The starting design was an antibody Fv that lay across the strands of a bacterial cold-shock domain (CSD) protein.

Target sequence: MKGKVKWFDSKKGYGFITGEDGNDVFVHFSAIQMDGYKKLEEDQDVEFEVVKGDKGPQASKVRPL

Starting design: VH: QVQLVQSGAEVKKPGASVKVSCKASGYTLTNYAIHWVRQAPGQGLEWMGYIFILYDAESYHQNFKDRVTMTRDTSISTAYMELSRLRSDDTAVYYCARTYIQVSSSARMDIWGQGTTVTVSS VL: DIVMSQSPSSLSASVGDRVTITCKSSQSLYLKVANKNFLAWYQQKPGKSPKLLIYWADKLESGVPDRFSGSGSGTDFTLTISSLQPEDFATYYCQQSYKEPTFGQGTKLEIK

In silico complex, binder last:
Amino acid sequence: MKGKVKWFDSKKGYGFITGEDGNDVFVHFSAIQMDGYKKLEEDQDVEFEVVKGDKGPQASKVRPL
Amino acid sequence: QVQLVQSGAEVKKPGASVKVSCKASGYTLTNYAIHWVRQAPGQGLEWMGYIFILYDAESYHQNFKDRVTMTRDTSISTAYMELSRLRSDDTAVYYCARTYIQVSSSARMDIWGQGTTVTVSS
Amino acid sequence: DIVMSQSPSSLSASVGDRVTITCKSSQSLYLKVANKNFLAWYQQKPGKSPKLLIYWADKLESGVPDRFSGSGSGTDFTLTISSLQPEDFATYYCQQSYKEPTFGQGTKLEIK
């Protein structure tokens, strides 16, 4: 699914993505598929999947667009 | 059936801190956020920040980030908001409000606590 | 912050009247990827906590009477009460969730 980064705190390593369904989804830096820095910027367009994590829904396979 | 029950009213002096609790009862949710919103007497609603309960992930409004701490204890389904270095203009009703994000998370605050009155006076 | 401006600040109306309240945001609340406007409306009665009425600008919250409706897109939004009831005496707030939430200043509705 496509989405847009709502916010991401690179110091804490997490944030939220608003998906094409209108829902905000928690993202941890470990779910980001990129070389080098694992961070996102506010308003960045992304592609991602929603998975059921141990604590609830979260973003997976997050890739900058 | 989900209710948010807040701690009782508080009277504080300038310079003190206050810690307000917000307990979910009737249901334990695995995926929700607790927002904190305050309302000064005769004034509108002011968003202070939120905490995502299960991930201990928080975001604070710029006006409060140096004085507010939001925490939680998942074992008792309780969120906390602590505001330090209180001033007289911090006198307000403090609300906790839930976004049930299993279905939607657009800051749709569908359940609110009853409010906690905090009075700051010398 | 996204500034939310409501109009009017207060109004009086009779039972059965059609009432409209407007809300204007300092920037667009429309997210193209979701095709949604991130605006909500709340009702607050004296001494009570707010109650959610409308989300995504035009979606009615479950359990809210269908005399309440929302409309608008981008920066301009309207809450409509099609036939005012005595229990609708309250203050109404718009709230954006496009970014960190902010509220309008409120509109006090008084029943004649």
């Amino acid at each position: 699914m496509k989405g847009k980064v709502k916010w991401f705190d690179s110091k804490k390593g997490y944030g939220f993505i608003t998906g094409e369904d209108g829902n905000d989804v928690f993202v941890h830096f470990s779910a980001i598929q990129m070389d080098g820095y694992k961070k996102l910027e506010e308003d960045q367009d992304v592609e991602f999947e929603v998975v059921k994590g141990d604590k609830g829904p979260q973003a997976s396979k997050v890739r900058p667009l | 059936q989900v209710q948010l029950v807040q701690s009782g009213a508080e009277v504080k002096k300038p310079g003190a801190s206050v810690k307000v609790s917000c307990k979910a009862s009737g249901y334990t949710l695995t995926n929700y956020a607790i927002h904190w919103v305050r309302q000064a007497p005769g004034q509108g609603l002011e968003w202070m920040g939120y905490i995502f309960i299960l991930y201990d992930a928080e975001s604070y409004h710029q006006n409060f980030k140096d004085r507010v701490t939001m925490t939680r204890d998942t074992s008792i389904s309780t969120a906390y908001m602590e505001l330090s270095r209180l001033r007289s203009d911090d006198t307000a009703v403090y609300y906790c409000a839930r976004t049930y994000i299993q279905v939607s998370s657009s800051a749709r605050m569908d359940i609110w606590g009853q409010g906690t009155t905090v009075t700051v006076s010398s | 912050d996204i500034v939310m401006s409501q109009s009017p600040s207060s109004l009086s109306a009779s039972v059965g009247d059609r009432v409209t309240i407007t809300c204007k945001s300092s920037q667009s609340l429309y997210l193209k990827v979701a095709n949604k406007n991130f605006l909500a409306w709340y009702q607050q009665k004296p001494g009570k906590s707010p109650k959610l009425l409308i989300y995504w600008a035009d979606k009615l919250e479950s359990g809210v009477p269908d005399r309440f409706s929302g409309s608008g897109s981008g920066t301009d939004f309207t809450l409509t009460i099609s036939s005012l009831q005595p229990e609708d005496f309250a203050t109404y707030y718009c709230q954006q969730s496009y970014k960190e939430p902010t509220f309008g200043q409120g509109t006090k509705l008084e029943i004649k």

All structures and binding outcomes described here were computed, not measured. Numbering runs sequentially along each chain.

Heavy CDR-H2 covered the target's aromatic residues Trp7, Tyr14, Phe16 and Phe26 and reached its loop at Lys55. Light CDR-L1 rested on target Lys2 through Lys4, Thr18, Glu20 and Gly22, while light Lys99 formed salt bridges with target Glu42 and Asp43.

Grafting light Ala34 to Tyr onto this first parent greatly loosened its predicted grip. The CDR-L1 alanine had sat against target Glu20, and with tyrosine the complex could not be modelled reliably. There was probably too little room for a ring.

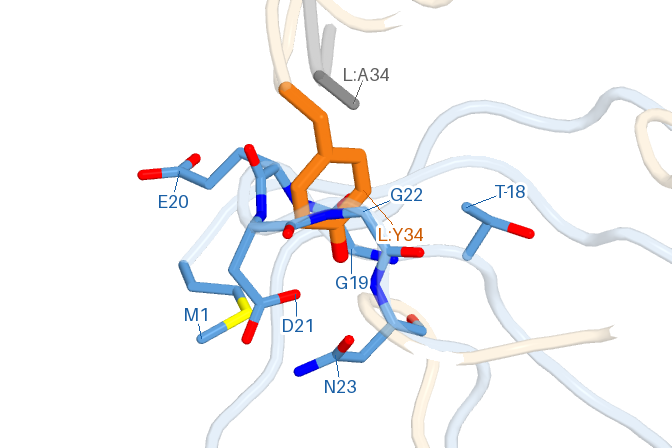
Light Ala34 to Tyr, laid onto the parent's pose, with the old side chain gray, the new one orange and target residues, including Glu20, blue. The close-ups each come from a single predicted structure, whose polar contacts are dashed; the discussion ignores those that don't recur across predictions.

The heavy Ala107 to Gln design looked like a wash in prediction. Alanine had made no consistent contact from CDR-H3, whereas glutamine reached far enough to hydrogen-bond with target Asp24. The bond may only have repaid the cost of displacing water, and the parent was kept.

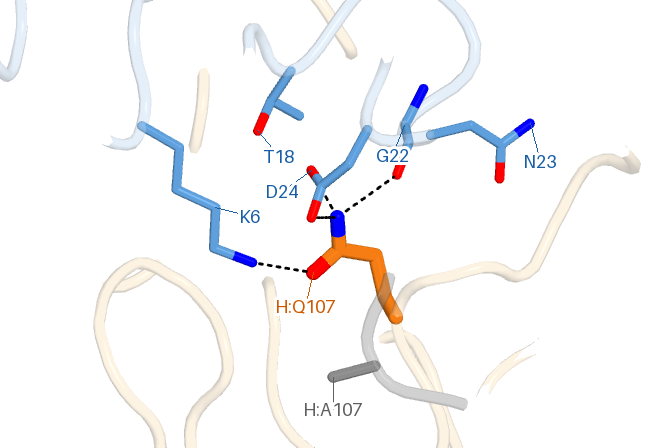
Heavy Ala107 to Gln, with target Lys6, Gly22 and Asp24.

Heavy Phe52 to Tyr was likely an improvement, as modelled, and this design became the parent. Both rings lay against target Phe16 and Phe26, and nearby heavy Tyr55 gained contact with target Gln58. The hydroxyl had no evident bonding partner, so it may have helped by adjusting how CDR-H2 sat.

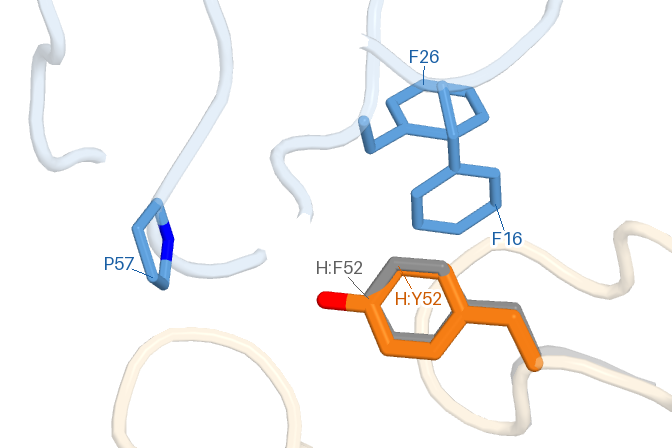
Heavy Phe52 to Tyr, with target Phe16, Phe26 and Pro57.

With heavy Gln102 to Met, the antibody was expected to bind about equally well. The CDR-H3 glutamine had touched target Pro57 and bonded through its backbone to target Asn23. Methionine paired backbones with target Asp24 and met Val25, Val50 and Pro57, but this wider nonpolar contact did not earn it a place.

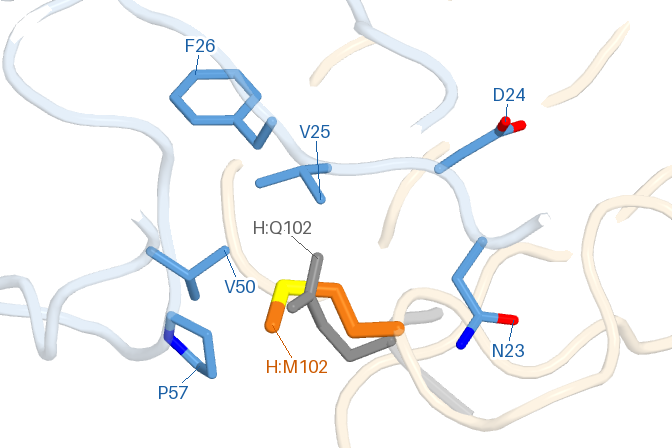
Heavy Gln102 to Met, with target Asp24, Val25, Val50 and Pro57.

Introducing light Phe38 to Tyr sharply weakened the predicted hold. The CDR-L1 ring traded packing against target Thr18 and Gly22 for a hydrogen bond to the Gly22 backbone. Light Lys36, heavy Tyr50 and heavy Tyr55 also lost contacts, suggesting that accommodating the hydroxyl disturbed both chains.

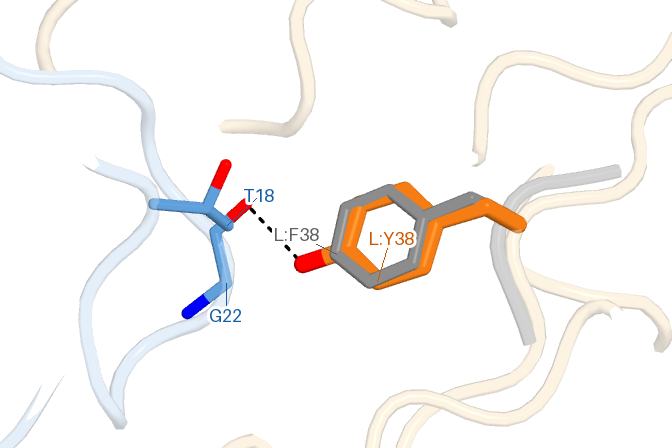
Light Phe38 to Tyr, with target Thr18 and Gly22.

The design combining heavy Glu58 to Thr with heavy Ala107 to Gln looked like an improvement in prediction, and both were carried forward. In CDR-H2, threonine replaced a salt bridge to target Lys12 with a hydrogen bond, and its backbone bonded to target Tyr14. Glutamine bonded to target Lys6, Asp24 and the Gly22 backbone, although its CDR-H3 neighbours lost bonds to target Asn23 and Asp24. Glutamine alone had been neutral in an earlier parent, but threonine was never tried alone, so the gain belonged to the pair.

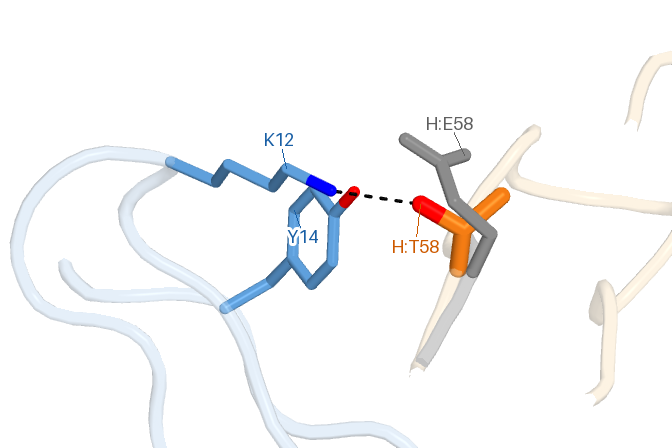
Heavy Glu58 to Thr, with target Lys12 and Tyr14.

Heavy Leu54 to Ile was likely a wash for computed binding. Leucine had touched Lys55 and Gly56 in the target's loop, while isoleucine met only Lys55. Either aliphatic shape seemed adequate at this CDR-H2 position, and leucine stayed.

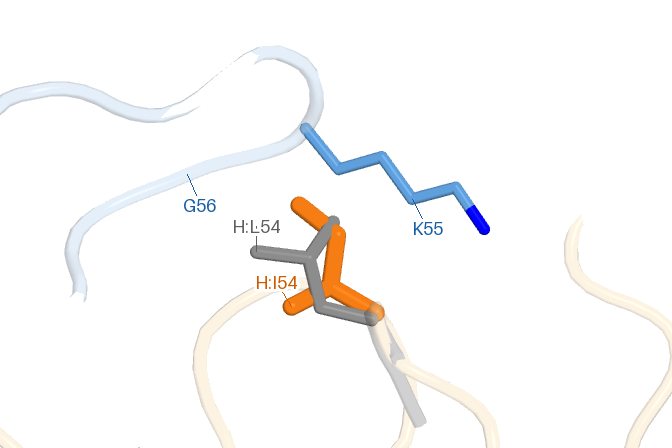
Heavy Leu54 to Ile, with target Lys55 and Gly56.

When heavy Tyr50 to Phe and heavy Val103 to Ile were made together, predicted binding stayed about the same. Phenylalanine lost the hydrogen bond to target Trp7 but still lay against Trp7 and Phe16. In CDR-H3, isoleucine gave up valine's backbone bond to target Asn23, and heavy Ser104 gained one. The changes may have balanced, and neither substitution was retained.

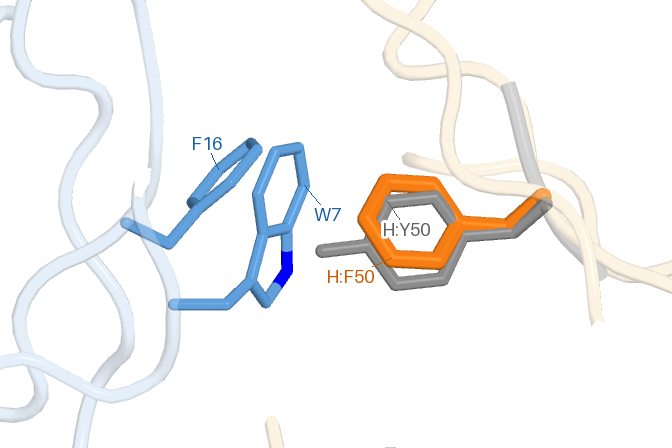
Heavy Tyr50 to Phe, with target Trp7 and Phe16.

Grafting heavy Val103 to Gly onto the parent left its modelled grip essentially unchanged. Valine had bonded to target Asn23 through its backbone, and glycine made no lasting contact. The side chain apparently contributed little, and the parent stood.

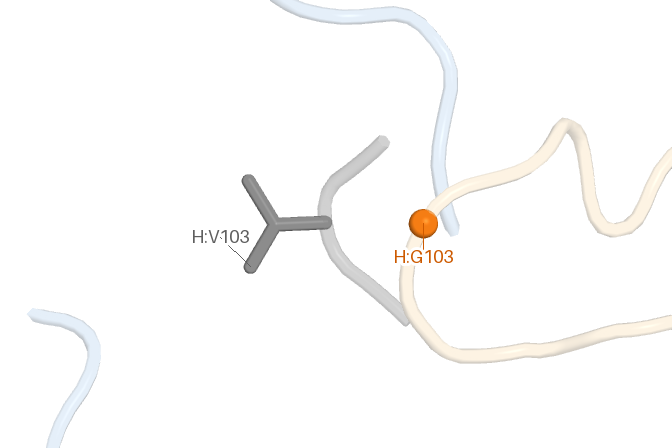
Heavy Val103 to Gly, with the parent laid onto the new pose and no target residue close enough to draw.

The light Tyr98 to Leu design looked like a step forward in prediction and became the parent. The CDR-L3 tyrosine had only grazed target Lys4 and Lys6, and leucine merely brushed Lys6. Heavy Gln102 and Ser106 gained packing against target Val25 and Asp24, respectively. The local contacts did not explain the gain, though a smaller residue may have let CDR-H3 settle.

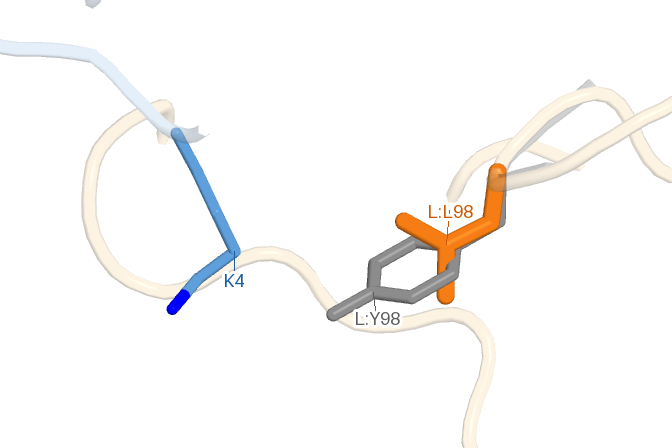
Light Tyr98 to Leu, with target Lys4.

Heavy Tyr52 to Asp was a likely setback for predicted affinity. Aspartate kept contact with target Phe16 but lost Phe26, and heavy Gln102 lost its hold on target Asp24 and Val25. A short, charged side chain was presumably a poor cover for two nonpolar rings.

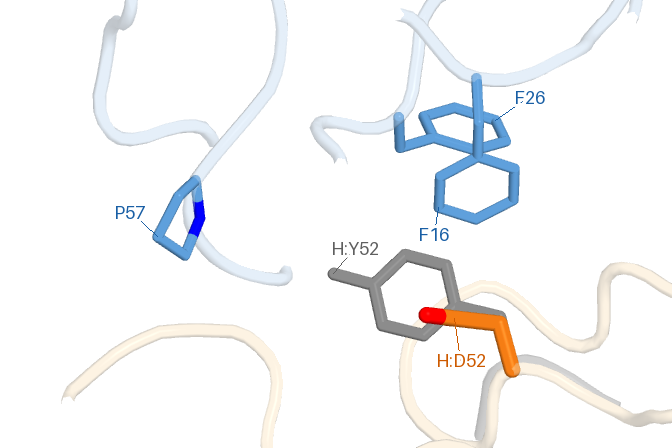
Heavy Tyr52 to Asp, with target Phe16, Phe26 and Pro57.

With heavy Leu54 to Phe, the antibody was expected to bind worse. Leucine touched only target Lys55 in this parent, and phenylalanine added Gly56, while heavy Ser106 lost a backbone bond to target Asn23. Since isoleucine had been tolerated, the ring's bulk or shape was the plausible difficulty.

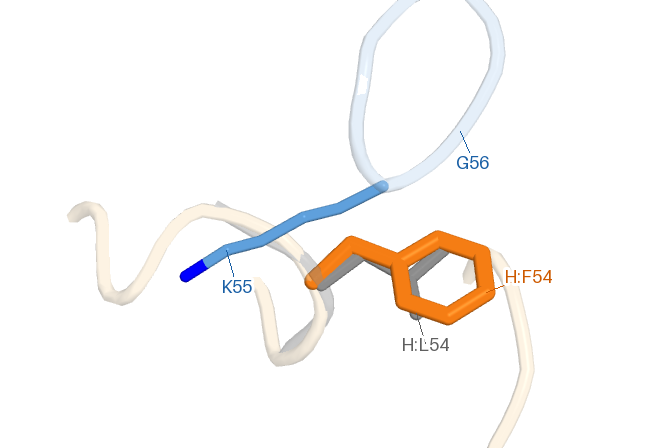
Heavy Leu54 to Phe, with target Lys55 and Gly56.

Introducing heavy Tyr55 to Gly together with light Lys99 to Asn greatly loosened the predicted grip and left the pose uncertain. Tyrosine had rested on target Phe26, Lys55 and Gly56 and bonded to the Gly56 backbone, while lysine had paired with target Glu42 and Asp43. An aromatic ring and a complementary charge disappeared at once, so their costs could not be separated.

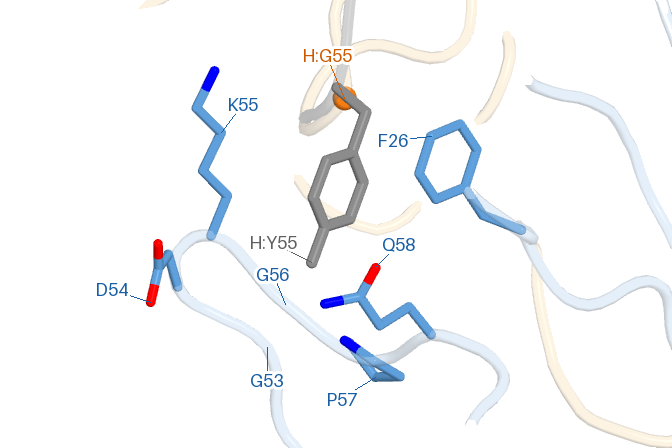
Heavy Tyr55 to Gly, laid onto the parent's pose, with target Phe26, Lys55 and Gly56.

The heavy Tyr52 to Phe reversion looked like a step backward in prediction. The ring still met target Phe16 and Phe26, but heavy Ser106 no longer packed against target Asp24. This agreed with the earlier preference for tyrosine, again without a direct contact to explain it.

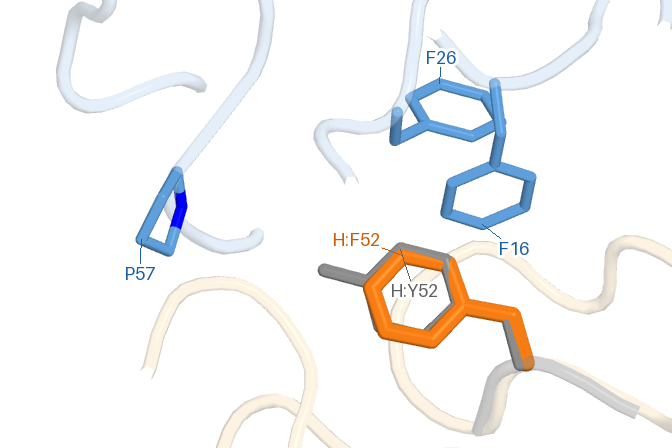
Heavy Tyr52 to Phe, with target Phe16, Phe26 and Pro57.

Light Phe38 to Tyr, repeated on the current parent, was a large predicted setback. Close packing against target Thr18 and Gly22 dwindled to a glancing touch, and heavy Tyr50, Tyr52 and Tyr55 lost contact with target Phe16, Phe26 and Gly56, respectively. The same outcome in two parents suggested that this snug site accommodated a hydroxyl poorly.

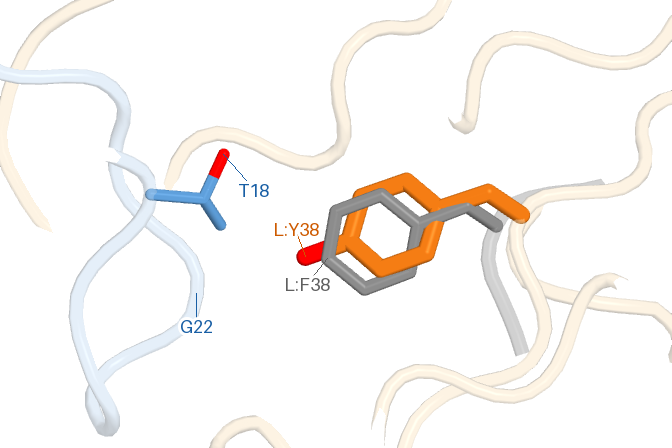
Light Phe38 to Tyr, with target Thr18 and Gly22.

When heavy Gln107 to Tyr was combined with light Lys99 to Arg, the antibody was expected to bind far worse. Tyrosine leaned on target Lys6 and bonded to Trp7, but forfeited glutamine's bonds to target Lys6, Gly22 and Asp24. Arginine preserved the salt bridges to target Glu42 and Asp43. That made tyrosine the likelier cause, although neither substitution was tested alone.

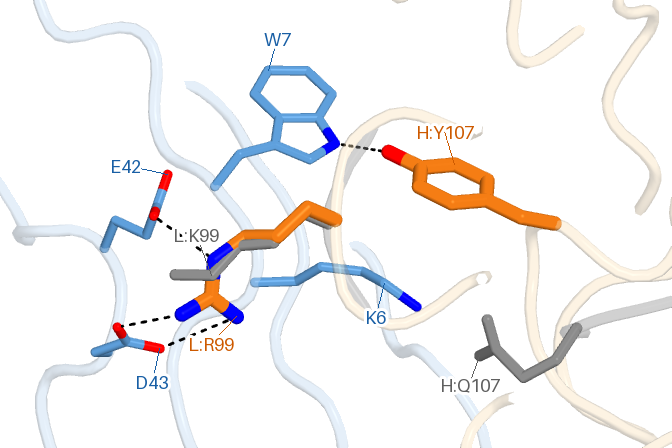
Heavy Gln107 to Tyr and light Lys99 to Arg, with the parent laid onto the new pose beside target Lys6, Trp7, Glu42 and Asp43.

The best design carried heavy Phe52 to Tyr, heavy Glu58 to Thr, heavy Ala107 to Gln and light Tyr98 to Leu. It was predicted to bind far better than the start, with a confidently modelled interface.

Final design: VH: QVQLVQSGAEVKKPGASVKVSCKASGYTLTNYAIHWVRQAPGQGLEWMGYIYILYDATSYHQNFKDRVTMTRDTSISTAYMELSRLRSDDTAVYYCARTYIQVSSSQRMDIWGQGTTVTVSS VL: DIVMSQSPSSLSASVGDRVTITCKSSQSLYLKVANKNFLAWYQQKPGKSPKLLIYWADKLESGVPDRFSGSGSGTDFTLTISSLQPEDFATYYCQQSLKEPTFGQGTKLEIK

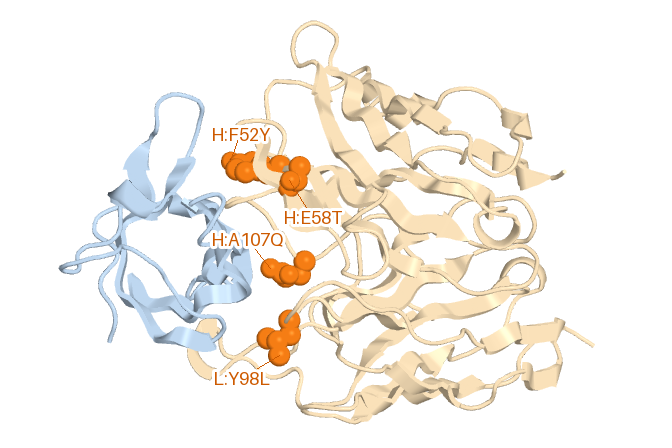
The final complex, with the target pale blue, the antibody pale orange and side chains that differ from the start as orange spheres.

The predictions favored covering the target's aromatic face with rings at heavy 50, 52 and 55, with tyrosine preferred at 52 and an aliphatic residue at 54. Around that core, they favored the neutral hydrogen-bonding pair of heavy Thr58 and Gln107. On the light chain, the best design kept a small residue at 34, phenylalanine at 38 and a positive charge at 99 facing target Glu42 and Asp43, and leucine served better than tyrosine at 98. Heavy 102 and 103 tolerated the changes tried.

The predictions disfavored tyrosine at light 34 or 38, aspartate at heavy 52 and phenylalanine at heavy 54. They also disfavored losing heavy Tyr55 and light Lys99 together, or pairing heavy Tyr107 with light Arg99. An added contact was no assurance of better predicted binding, and how the rest of the interface sat appeared to matter as much.